# Fitting an antibody to the mixed surface of LexA

A protein surface that mixes acids, bases and hydrophobic side chains poses an awkward problem. A binder must cover the greasy parts without stripping water from charges it cannot pair, and a side chain that attracts one residue may repel its neighbor. The site here, a patch of helices and loops on the Bacillota repressor LexA, was such a surface, and the binder was an antibody Fv. Every structure and outcome below was computed, and none was measured.

Target sequence: MHNILTKKQREVLEIIENLMNAKGFAPTVREIRDAVHLASVSTVYTHMEKLKEKGYITWEPSQPRTLRILKTAS

Starting Fv: VH: QVQLQQSGPGLVKPSQTLSLTCGISGDSINAKYTLWNWLRQSPSRGLEWLGRTRYGSGWSNDYAVSMKSRITINPDTSRNQFSLQLNSVTPEDTAVYYCARQELDYDDDTDTLEFVWGRGTLVTVSS VL: QSVLTQPPSASGTPGQRVTISCSGSSSKYRILLVNWYQQVPGKPPKLLIYYNNKRPSGVSDRFSGSKSGTSASLAISGLQSEDEADYYCEAIVNLINPQVFGGGTKLTVL

The two are predicted to dock like this:
Amino acid sequence: MHNILTKKQREVLEIIENLMNAKGFAPTVREIRDAVHLASVSTVYTHMEKLKEKGYITWEPSQPRTLRILKTAS
Amino acid sequence: QVQLQQSGPGLVKPSQTLSLTCGISGDSINAKYTLWNWLRQSPSRGLEWLGRTRYGSGWSNDYAVSMKSRITINPDTSRNQFSLQLNSVTPEDTAVYYCARQELDYDDDTDTLEFVWGRGTLVTVSS
Amino acid sequence: QSVLTQPPSASGTPGQRVTISCSGSSSKYRILLVNWYQQVPGKPPKLLIYYNNKRPSGVSDRFSGSKSGTSASLAISGLQSEDEADYYCEAIVNLINPQVFGGGTKLTVL
Repeated sequence: MHNILTKKQREVLEIIENLMNAKGFAPTVREIRDAVHLASVSTVYTHMEKLKEKGYITWEPSQPRTLRILKTAS
Repeated sequence: QVQLQQSGPGLVKPSQTLSLTCGISGDSINAKYTLWNWLRQSPSRGLEWLGRTRYGSGWSNDYAVSMKSRITINPDTSRNQFSLQLNSVTPEDTAVYYCARQELDYDDDTDTLEFVWGRGTLVTVSS
Repeated sequence: QSVLTQPPSASGTPGQRVTISCSGSSSKYRILLVNWYQQVPGKPPKLLIYYNNKRPSGVSDRFSGSKSGTSASLAISGLQSEDEADYYCEAIVNLINPQVFGGGTKLTVL
């Protein structure tokens, strides 16, 4: 059963939700990086790909601010 | 180049409705990734965010939890302005009221962010 | 009840470096993105720093910002008399939506 989020994946998902609620628009990857204190956007993408794989989020590649939460952390 | 022009009465009696308007020049109220805010500032409470309106797939509003029961913010696209109504005011609502525009980045590679404040309107709630 | 705490005052002499802190009032608060505003008496606030450490066009590089998980800091180097003003932090915080302001810091240049 690999649907369980790691501590870091849960943190990233919660930050995405906080940023969406705070600004009313989907966050950019750079905004997520700055909020999580990660060194690079590629690390953020790695976490986002895992969240997408587990069914928590989706987005349209190459289209800005299209990130959506499909399932909140329980 | 974006400028905000506030208008509205400076004196309101208790239990009445406070109404203010913010006119916009240099931008359209339905501009993408733009938040149109109302805030206030008083010596006792400092700066407080009250609420905002924004345009995406339609108009959406967000209000501070403390204000939800009394506040309405309305966009008016034909006049390119947005309004604040605050019902059932008391002397604790005396403050300088600001409208403000916040533009979010379209993507994550620009250095520019604008947060433009109106000049402020002192509203006194007194009998 | 304040979610963000700033010192009520700070001071320095011309040429000094001063810092102004902005902290969550409880360890449960995480500061995600922070902006800083300067307010000269009689004028509306002006954006100095956005998204933790970024400066808008036209803001001197004497102003810098930083953030950790529970606090943020504004630094002013080469202090000048015109820096005498009120300074506010505003942040997105994990348990509070959509954002909150700190109580402000009055900076005096001696």

The prefixes H: and L: mark the antibody's heavy and light chains, and residues without a prefix belong to LexA. Numbering runs sequentially along each chain. A script chose the mutations, and each trial was built on and compared with the best design so far, called the reference.

## Trial 1: H:T34W+L:K54Y

H:T34W+L:K54Y was predicted to destabilize the complex severely. H:Thr34 in CDR-H1 had only grazed Phe25, while L:Lys54 in CDR-L2 formed a salt bridge with Asp34, close to the like charge of Arg33. The variant gave no reliable structure of the complex. Tyrosine cannot keep that salt bridge, and tryptophan may have been too bulky, but their effects could not be separated.

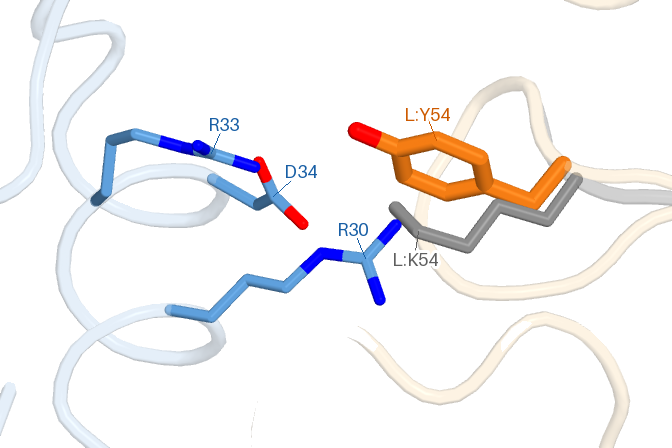
L:K54Y laid onto the reference pose near Arg30, Arg33 and Asp34, with the old side chain gray, the new one orange and target residues blue. In every panel, a dashed line is a polar contact in that particular model; the text follows the consensus of the predictions, so the two can differ.

## Trial 2: H:Y106F+H:D107N

The CDR-H3 pair H:Y106F+H:D107N ranked lower. H:Tyr106 had rested against Pro64, whereas phenylalanine only brushed Pro64 and Arg65. H:Asp107 had skimmed Thr28, and asparagine skimmed Pro64 instead. L:Tyr51 gained packing and a hydrogen bond with Lys23, but the looser fit of CDR-H3 may have mattered more.

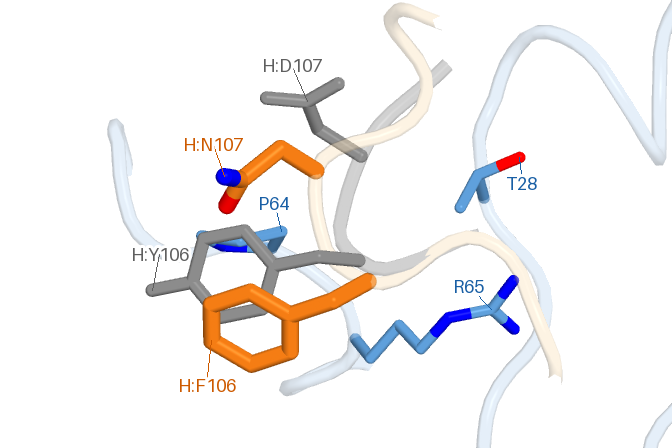
H:Y106F+H:D107N beside Thr28, Pro64 and Arg65.

## Trial 3: L:N94Y+L:N97P

With L:N94Y+L:N97P in CDR-L3, predicted binding improved. Both asparagines had made only glancing contact with the helix carrying Asn18. L:Tyr94 lay across Glu14, Ile15 and Asn18 and hydrogen-bonded to Glu14, as suits a broad ring with a polar tip. L:Pro97 settled against Asn21 and may have stiffened the loop, while the backbone of L:Leu95 gained a hydrogen bond to Asn18. This pair became part of the reference.

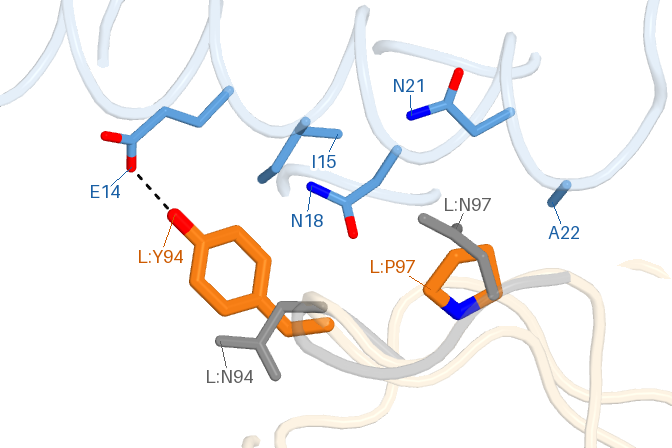
L:N94Y+L:N97P with Glu14, Ile15, Asn18, Asn21 and Ala22.

## Trial 4: H:L104E+L:P97A

H:L104E+L:P97A ranked far worse. H:Leu104 in CDR-H3 had nestled against Lys23, Phe25 and Arg65, and L:Pro97 against Asn21. No dependable pose emerged for the variant. Glutamate might seem a natural partner for lysine and arginine, but their long hydrocarbon stems and the phenyl ring may offer a mostly greasy seat. Losing the proline could also have contributed.

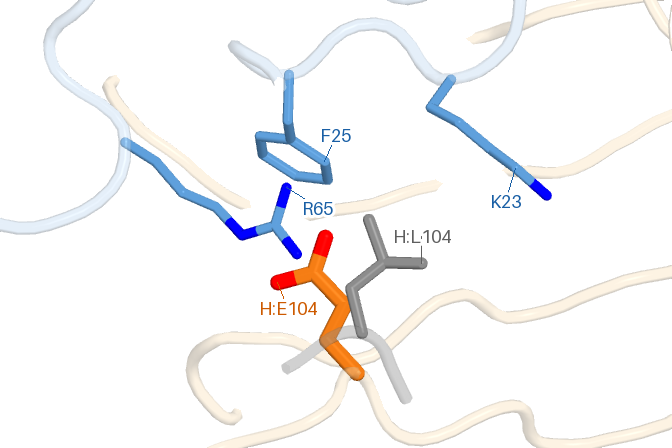
H:L104E laid onto the reference pose among Lys23, Phe25 and Arg65.

## Trial 5: H:R54F+L:I31N

Predicted binding fell sharply with H:R54F+L:I31N. H:Arg54 in CDR-H2 had hydrogen-bonded to the Gly24 backbone while lying against Gly24 and Phe25. L:Ile31 in CDR-L1 had no lasting contact with LexA. The variant could not be placed with confidence, and the loss of arginine's hydrogen-bond donors was a plausible cause.

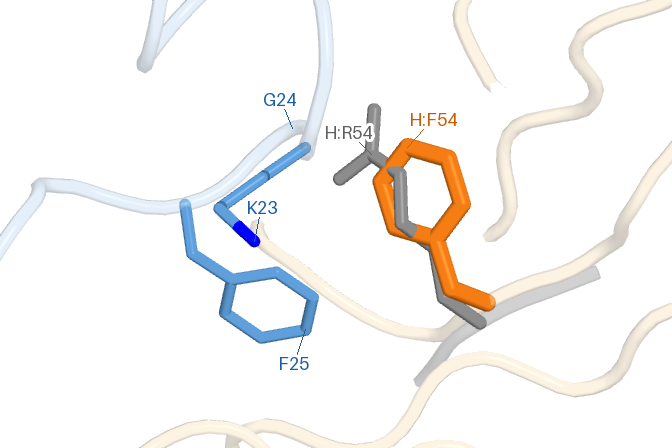
H:R54F near Lys23, Gly24 and Phe25.

## Trial 6: H:R54D+L:L32Y

H:R54D+L:L32Y also ranked much lower. Aspartate is short and acidic, unsuited to taking over the bond from H:Arg54 to Gly24. In CDR-L1, L:Leu32 had fitted against Ile15 and Asn18, where tyrosine would need more room. With the variant's pose uncertain, both explanations remained conjecture.

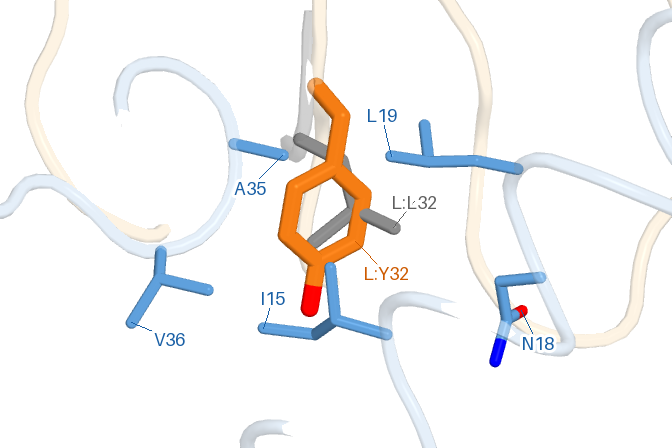
L:L32Y laid onto the reference pose by Ile15, Asn18, Leu19, Ala35 and Val36.

## Trial 7: H:L104G+L:I92V+L:P98F

The triple mutation H:L104G+L:I92V+L:P98F was predicted to destabilize the complex greatly. Glycine gave up the packing of H:Leu104, leaving only a faint touch on Arg65. In CDR-L3, L:Ile92 had covered Leu19, Ala22 and Lys23, but valine reached only Ala22, and L:Phe98 lost proline's contact with Ala22.

H:Arg52 also came away from Lys23, and H:Asp111 from Arg30. New hydrogen bonds from H:Arg52 to the Asn21 backbone and from the L:Ile96 backbone to Asn18 apparently could not replace so much packing.

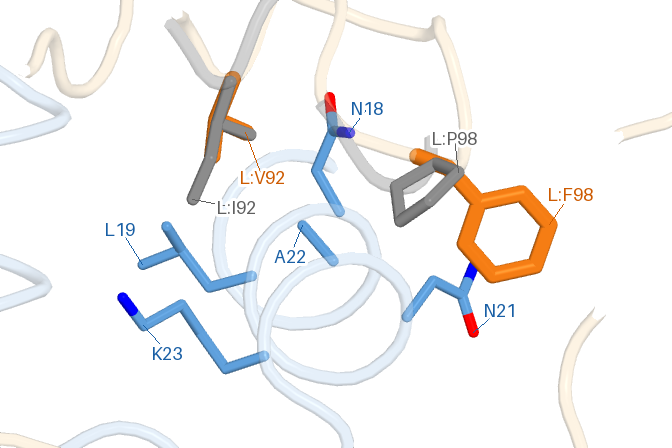
L:I92V+L:P98F with Asn18, Leu19, Asn21, Ala22 and Lys23.

## Trial 8: H:R54G+H:D109Y+L:Y51R

H:R54G+H:D109Y+L:Y51R ranked far below the reference. Glycine removed the H:Arg54 side chain that had engaged Gly24 and Phe25. H:Asp109 in CDR-H3 had merely brushed Arg30, and L:Tyr51 in CDR-L2 had packed against and hydrogen-bonded to Glu31. No trustworthy pose resulted, although the recurring loss of H:Arg54 made it the leading suspect.

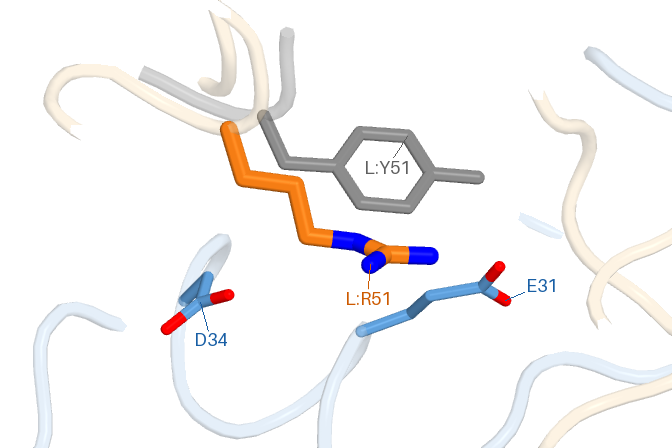
L:Y51R laid onto the reference pose near Glu31 and Asp34.

## Trial 9: H:Q102N+H:L104I

Predicted binding was reduced by H:Q102N+H:L104I, both in CDR-H3. Asparagine, one carbon shorter than glutamine, lost the hydrogen bond to Lys23. Isoleucine kept Phe25 and Arg65 but no longer packed against Lys23. Elsewhere, H:Arg52 bonded to the Asn21 backbone and L:Pro98 left Ala22. Both conservative swaps thus loosened the hold on the same lysine, suggesting that reach and shape mattered there.

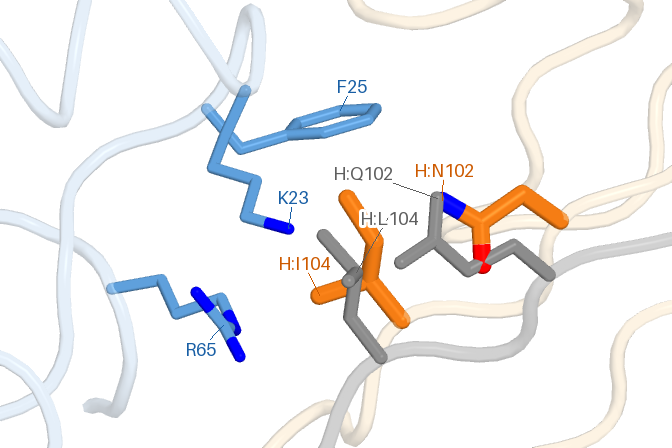
H:Q102N+H:L104I around Lys23, Phe25 and Arg65.

## Trial 10: H:Y106I+H:D108I+H:T110Q

H:Y106I+H:D108I+H:T110Q ranked worse. In the current reference, these CDR-H3 residues touched LexA only lightly. H:Ile106 packed more closely on Pro64, the H:Ile108 backbone hydrogen-bonded to Arg30, and H:Gln110 grazed Arg30 as threonine had. H:Asp111 lost its packing there. The contacts did not clearly explain the result, though removing an acid near Arg30 and Arg65 may have been costly.

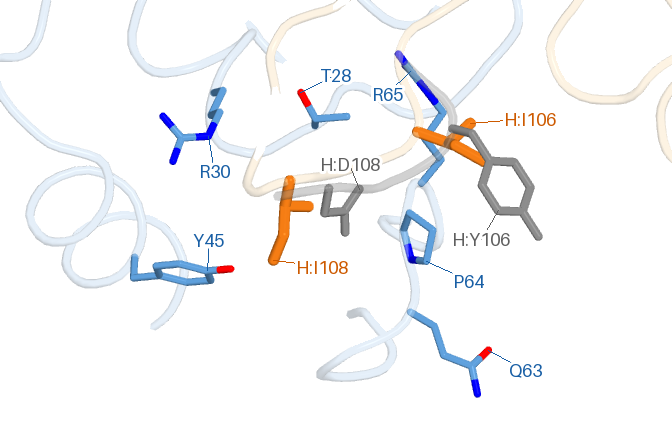
H:Y106I+H:D108I with Thr28, Arg30, Pro64 and Arg65.

## Trial 11: H:Y33R+H:D108E

A large drop in predicted binding followed H:Y33R+H:D108E. H:Tyr33 in CDR-H1 had lain against Phe25 and Arg65, while H:Asp108 lightly touched Thr28, Arg30 and Arg65. The variant's placement was unreliable. Swapping an aromatic ring for a positive charge beside Arg65 looked more disruptive than lengthening an acid, but neither was tried alone.

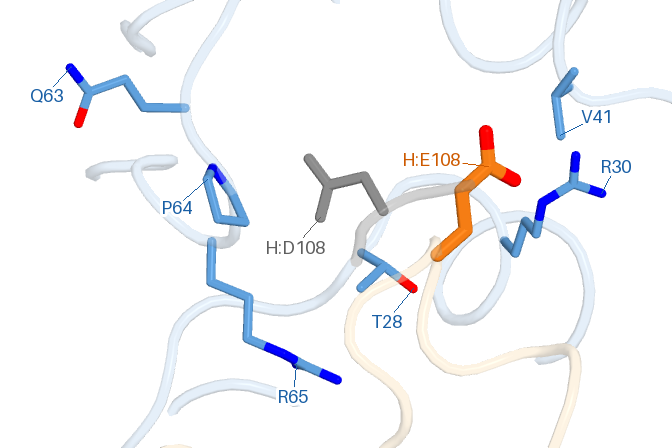
H:D108E laid onto the reference pose near Thr28, Arg30 and Arg65.

## Trial 12: L:L95I+L:I96L

Exchanging neighbors in CDR-L3 with L:L95I+L:I96L gave a design that ranked lower. L:Ile95 kept the backbone hydrogen bond to Asn18, but L:Leu96 lost isoleucine's slight contact with that residue, and L:Pro98 slipped off Ala22. Moving the side-chain branch points may have altered the loop's shape.

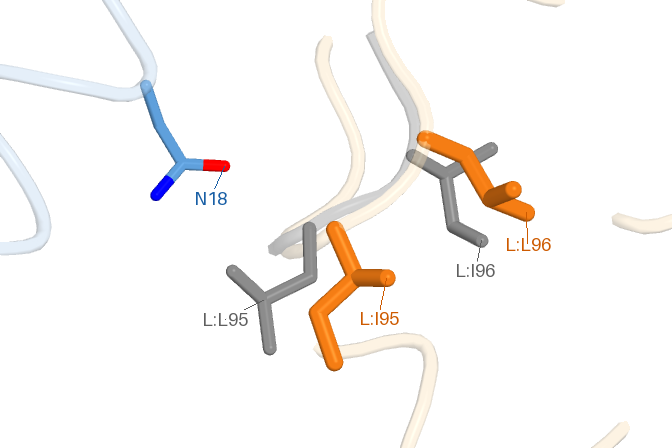
L:L95I+L:I96L beside Asn18.

## Trial 13: H:G58R+H:Q102D+L:L95N

H:G58R+H:Q102D+L:L95N was predicted to stabilize the complex. H:Asp102 turned glutamine's hydrogen bond with Lys23 into a salt bridge. The similarly sized asparagine had made no such contact, which pointed to the value of the charge. L:Asn95 kept its backbone bond to Asn18 and added a side-chain one, amide to amide. Position H:58 in CDR-H2 made no steady contact before or after.

H:Asp111 moved away from Arg30 and from the like-charged Asp34, and L:Ile92 lost contact with Leu19. The new polar pairings probably outweighed the lost packing, and all three mutations entered the reference.

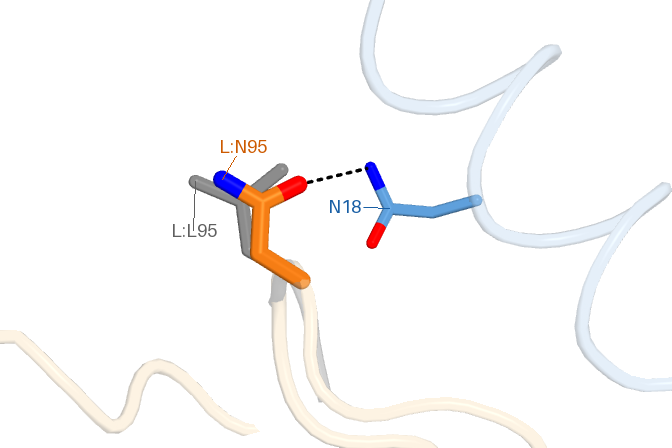
L:L95N beside Asn18.

## Trial 14: L:L32N+L:N52F

L:L32N+L:N52F reduced predicted binding. L:Asn32 abandoned leucine's place on Ile15 and Asn18 to pack against Ala35 and bond to its backbone. In CDR-L2, L:Phe52 traded a hydrogen bond to the Asp34 backbone for packing on His37. L:Arg30 switched its salt bridge from Glu11 to Glu14, and L:Tyr51 lost Glu31. The light chain seemed to have shifted into a poorer fit.

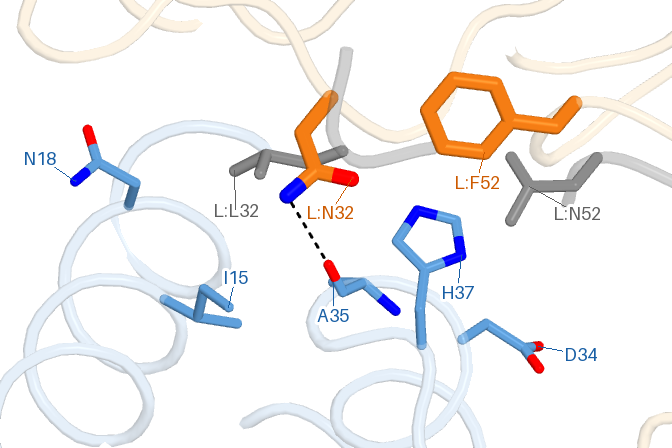
L:L32N+L:N52F with Ile15, Asn18, Asp34, Ala35 and His37.

## Trial 15: H:Y33R+H:R54L

H:Y33R+H:R54L ranked far worse. H:Arg33 still lay against Arg65 but lost Phe25, and H:Leu54 scarcely reached Gly24, with neither the hydrogen bond nor the Phe25 contact. H:Leu35 also left Phe25, H:Leu104 left Lys23, and the H:Asp102 salt bridge broke. Although L:Tyr51 picked up Lys23, the heavy chain's grip on this region had largely opened, suggesting that these residues supported one another.

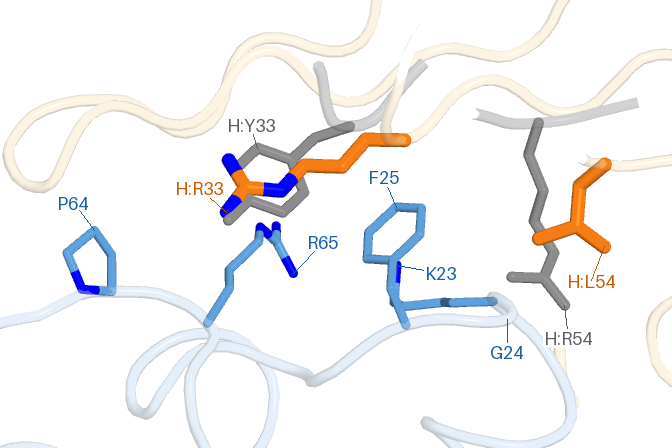
H:Y33R+H:R54L with Lys23, Gly24, Phe25, Pro64 and Arg65.

## Trial 16: H:L113E+L:Y51R

The pair H:L113E+L:Y51R ranked higher. L:Arg51 gave up tyrosine's hydrogen bond to Glu31 but kept the packing and formed a salt bridge with Asp34, despite nearby Arg33. H:Glu113 in CDR-H3 replaced a leucine without steady contacts and sat near Glu31, a like-charge pairing with no obvious benefit. H:Asp108 gained packing on Val29 and a hydrogen bond to its backbone.

These gains plausibly outweighed the repulsions, and both mutations were carried forward. L:Y51R had also appeared in trial 8, so that poor result may have owed more to its companions.

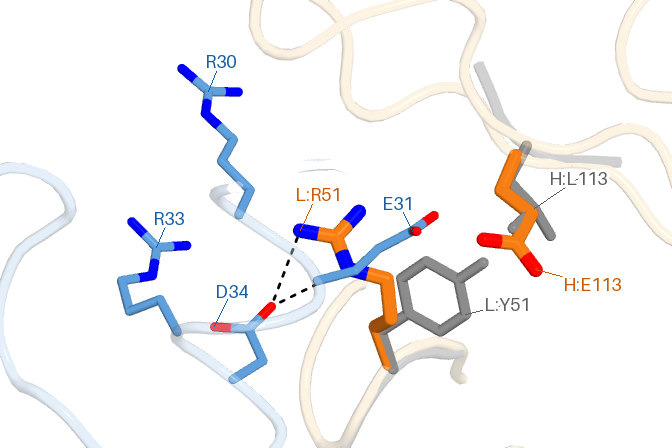
H:L113E+L:Y51R near Arg30, Glu31, Arg33 and Asp34.

## Trial 17: H:D105Q+L:L33N

H:D105Q+L:L33N was predicted to destabilize the complex substantially. H:Gln105 in CDR-H3 preserved the backbone hydrogen bond to Arg65, though without aspartate's charge. L:Leu33 in CDR-L1 had fitted against Leu19, Asp34 and Ala35, whereas asparagine only skimmed Leu19 and Ala35. H:Asp108 also lost its hold on Thr28 and Val29. A polar group on a largely hydrophobic patch was a likely liability.

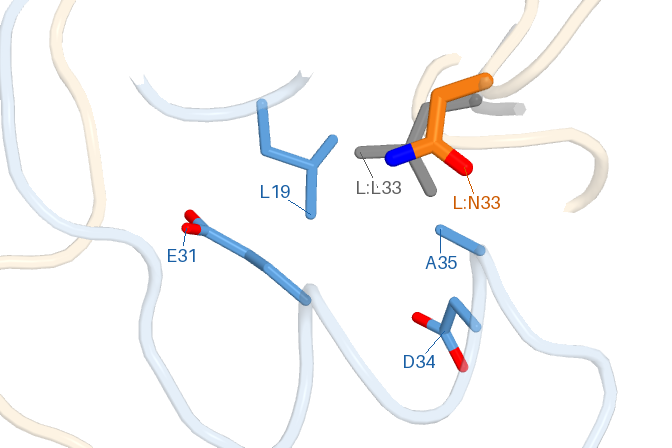
L:L33N with Leu19, Glu31, Asp34 and Ala35.

## What the predictions favor on LexA

The design from trial 16 was the best overall, ranking far better than the start, with a confidently modelled interface. It carried H:G58R+H:Q102D+H:L113E and L:Y51R+L:N94Y+L:L95N+L:N97P.

Final Fv: VH: QVQLQQSGPGLVKPSQTLSLTCGISGDSINAKYTLWNWLRQSPSRGLEWLGRTRYGSRWSNDYAVSMKSRITINPDTSRNQFSLQLNSVTPEDTAVYYCARDELDYDDDTDTEEFVWGRGTLVTVSS VL: QSVLTQPPSASGTPGQRVTISCSGSSSKYRILLVNWYQQVPGKPPKLLIYRNNKRPSGVSDRFSGSKSGTSASLAISGLQSEDEADYYCEAIVYNIPPQVFGGGTKLTVL

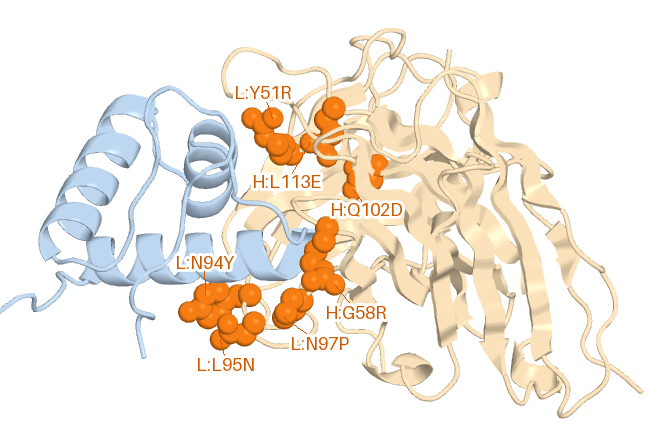
The whole final complex, with LexA pale blue, the antibody pale orange and side chains that differ from the start as orange spheres.

Because mutations came in groups, preferences at single positions remain inferences. Around Lys23, Gly24, Phe25 and Arg65, the predictions favored an aromatic ring at H:33, leucines at H:35 and H:104, arginines at H:52 and H:54 bonding to the target backbone, and an acid at H:102 to pair with Lys23.

Along the helix from Glu14 to Ala22, they favored hydrophobic packing from L:Leu32, L:Leu33, L:Ile92, L:Pro97 and L:Pro98, with L:Tyr94 and L:Asn95 supplying hydrogen bonds. The charged stretch suited H:Asp108 and H:Asp111 near Arg30, and L:Arg51 and L:Lys54 near Asp34.

The changes to avoid, by these predictions, were replacing H:Arg54, putting a positive charge at H:33, shrinking or reshaping H:Leu104, and making the packing leucines polar. New polar groups fared best where they found a partner and left the hydrophobic contacts largely intact.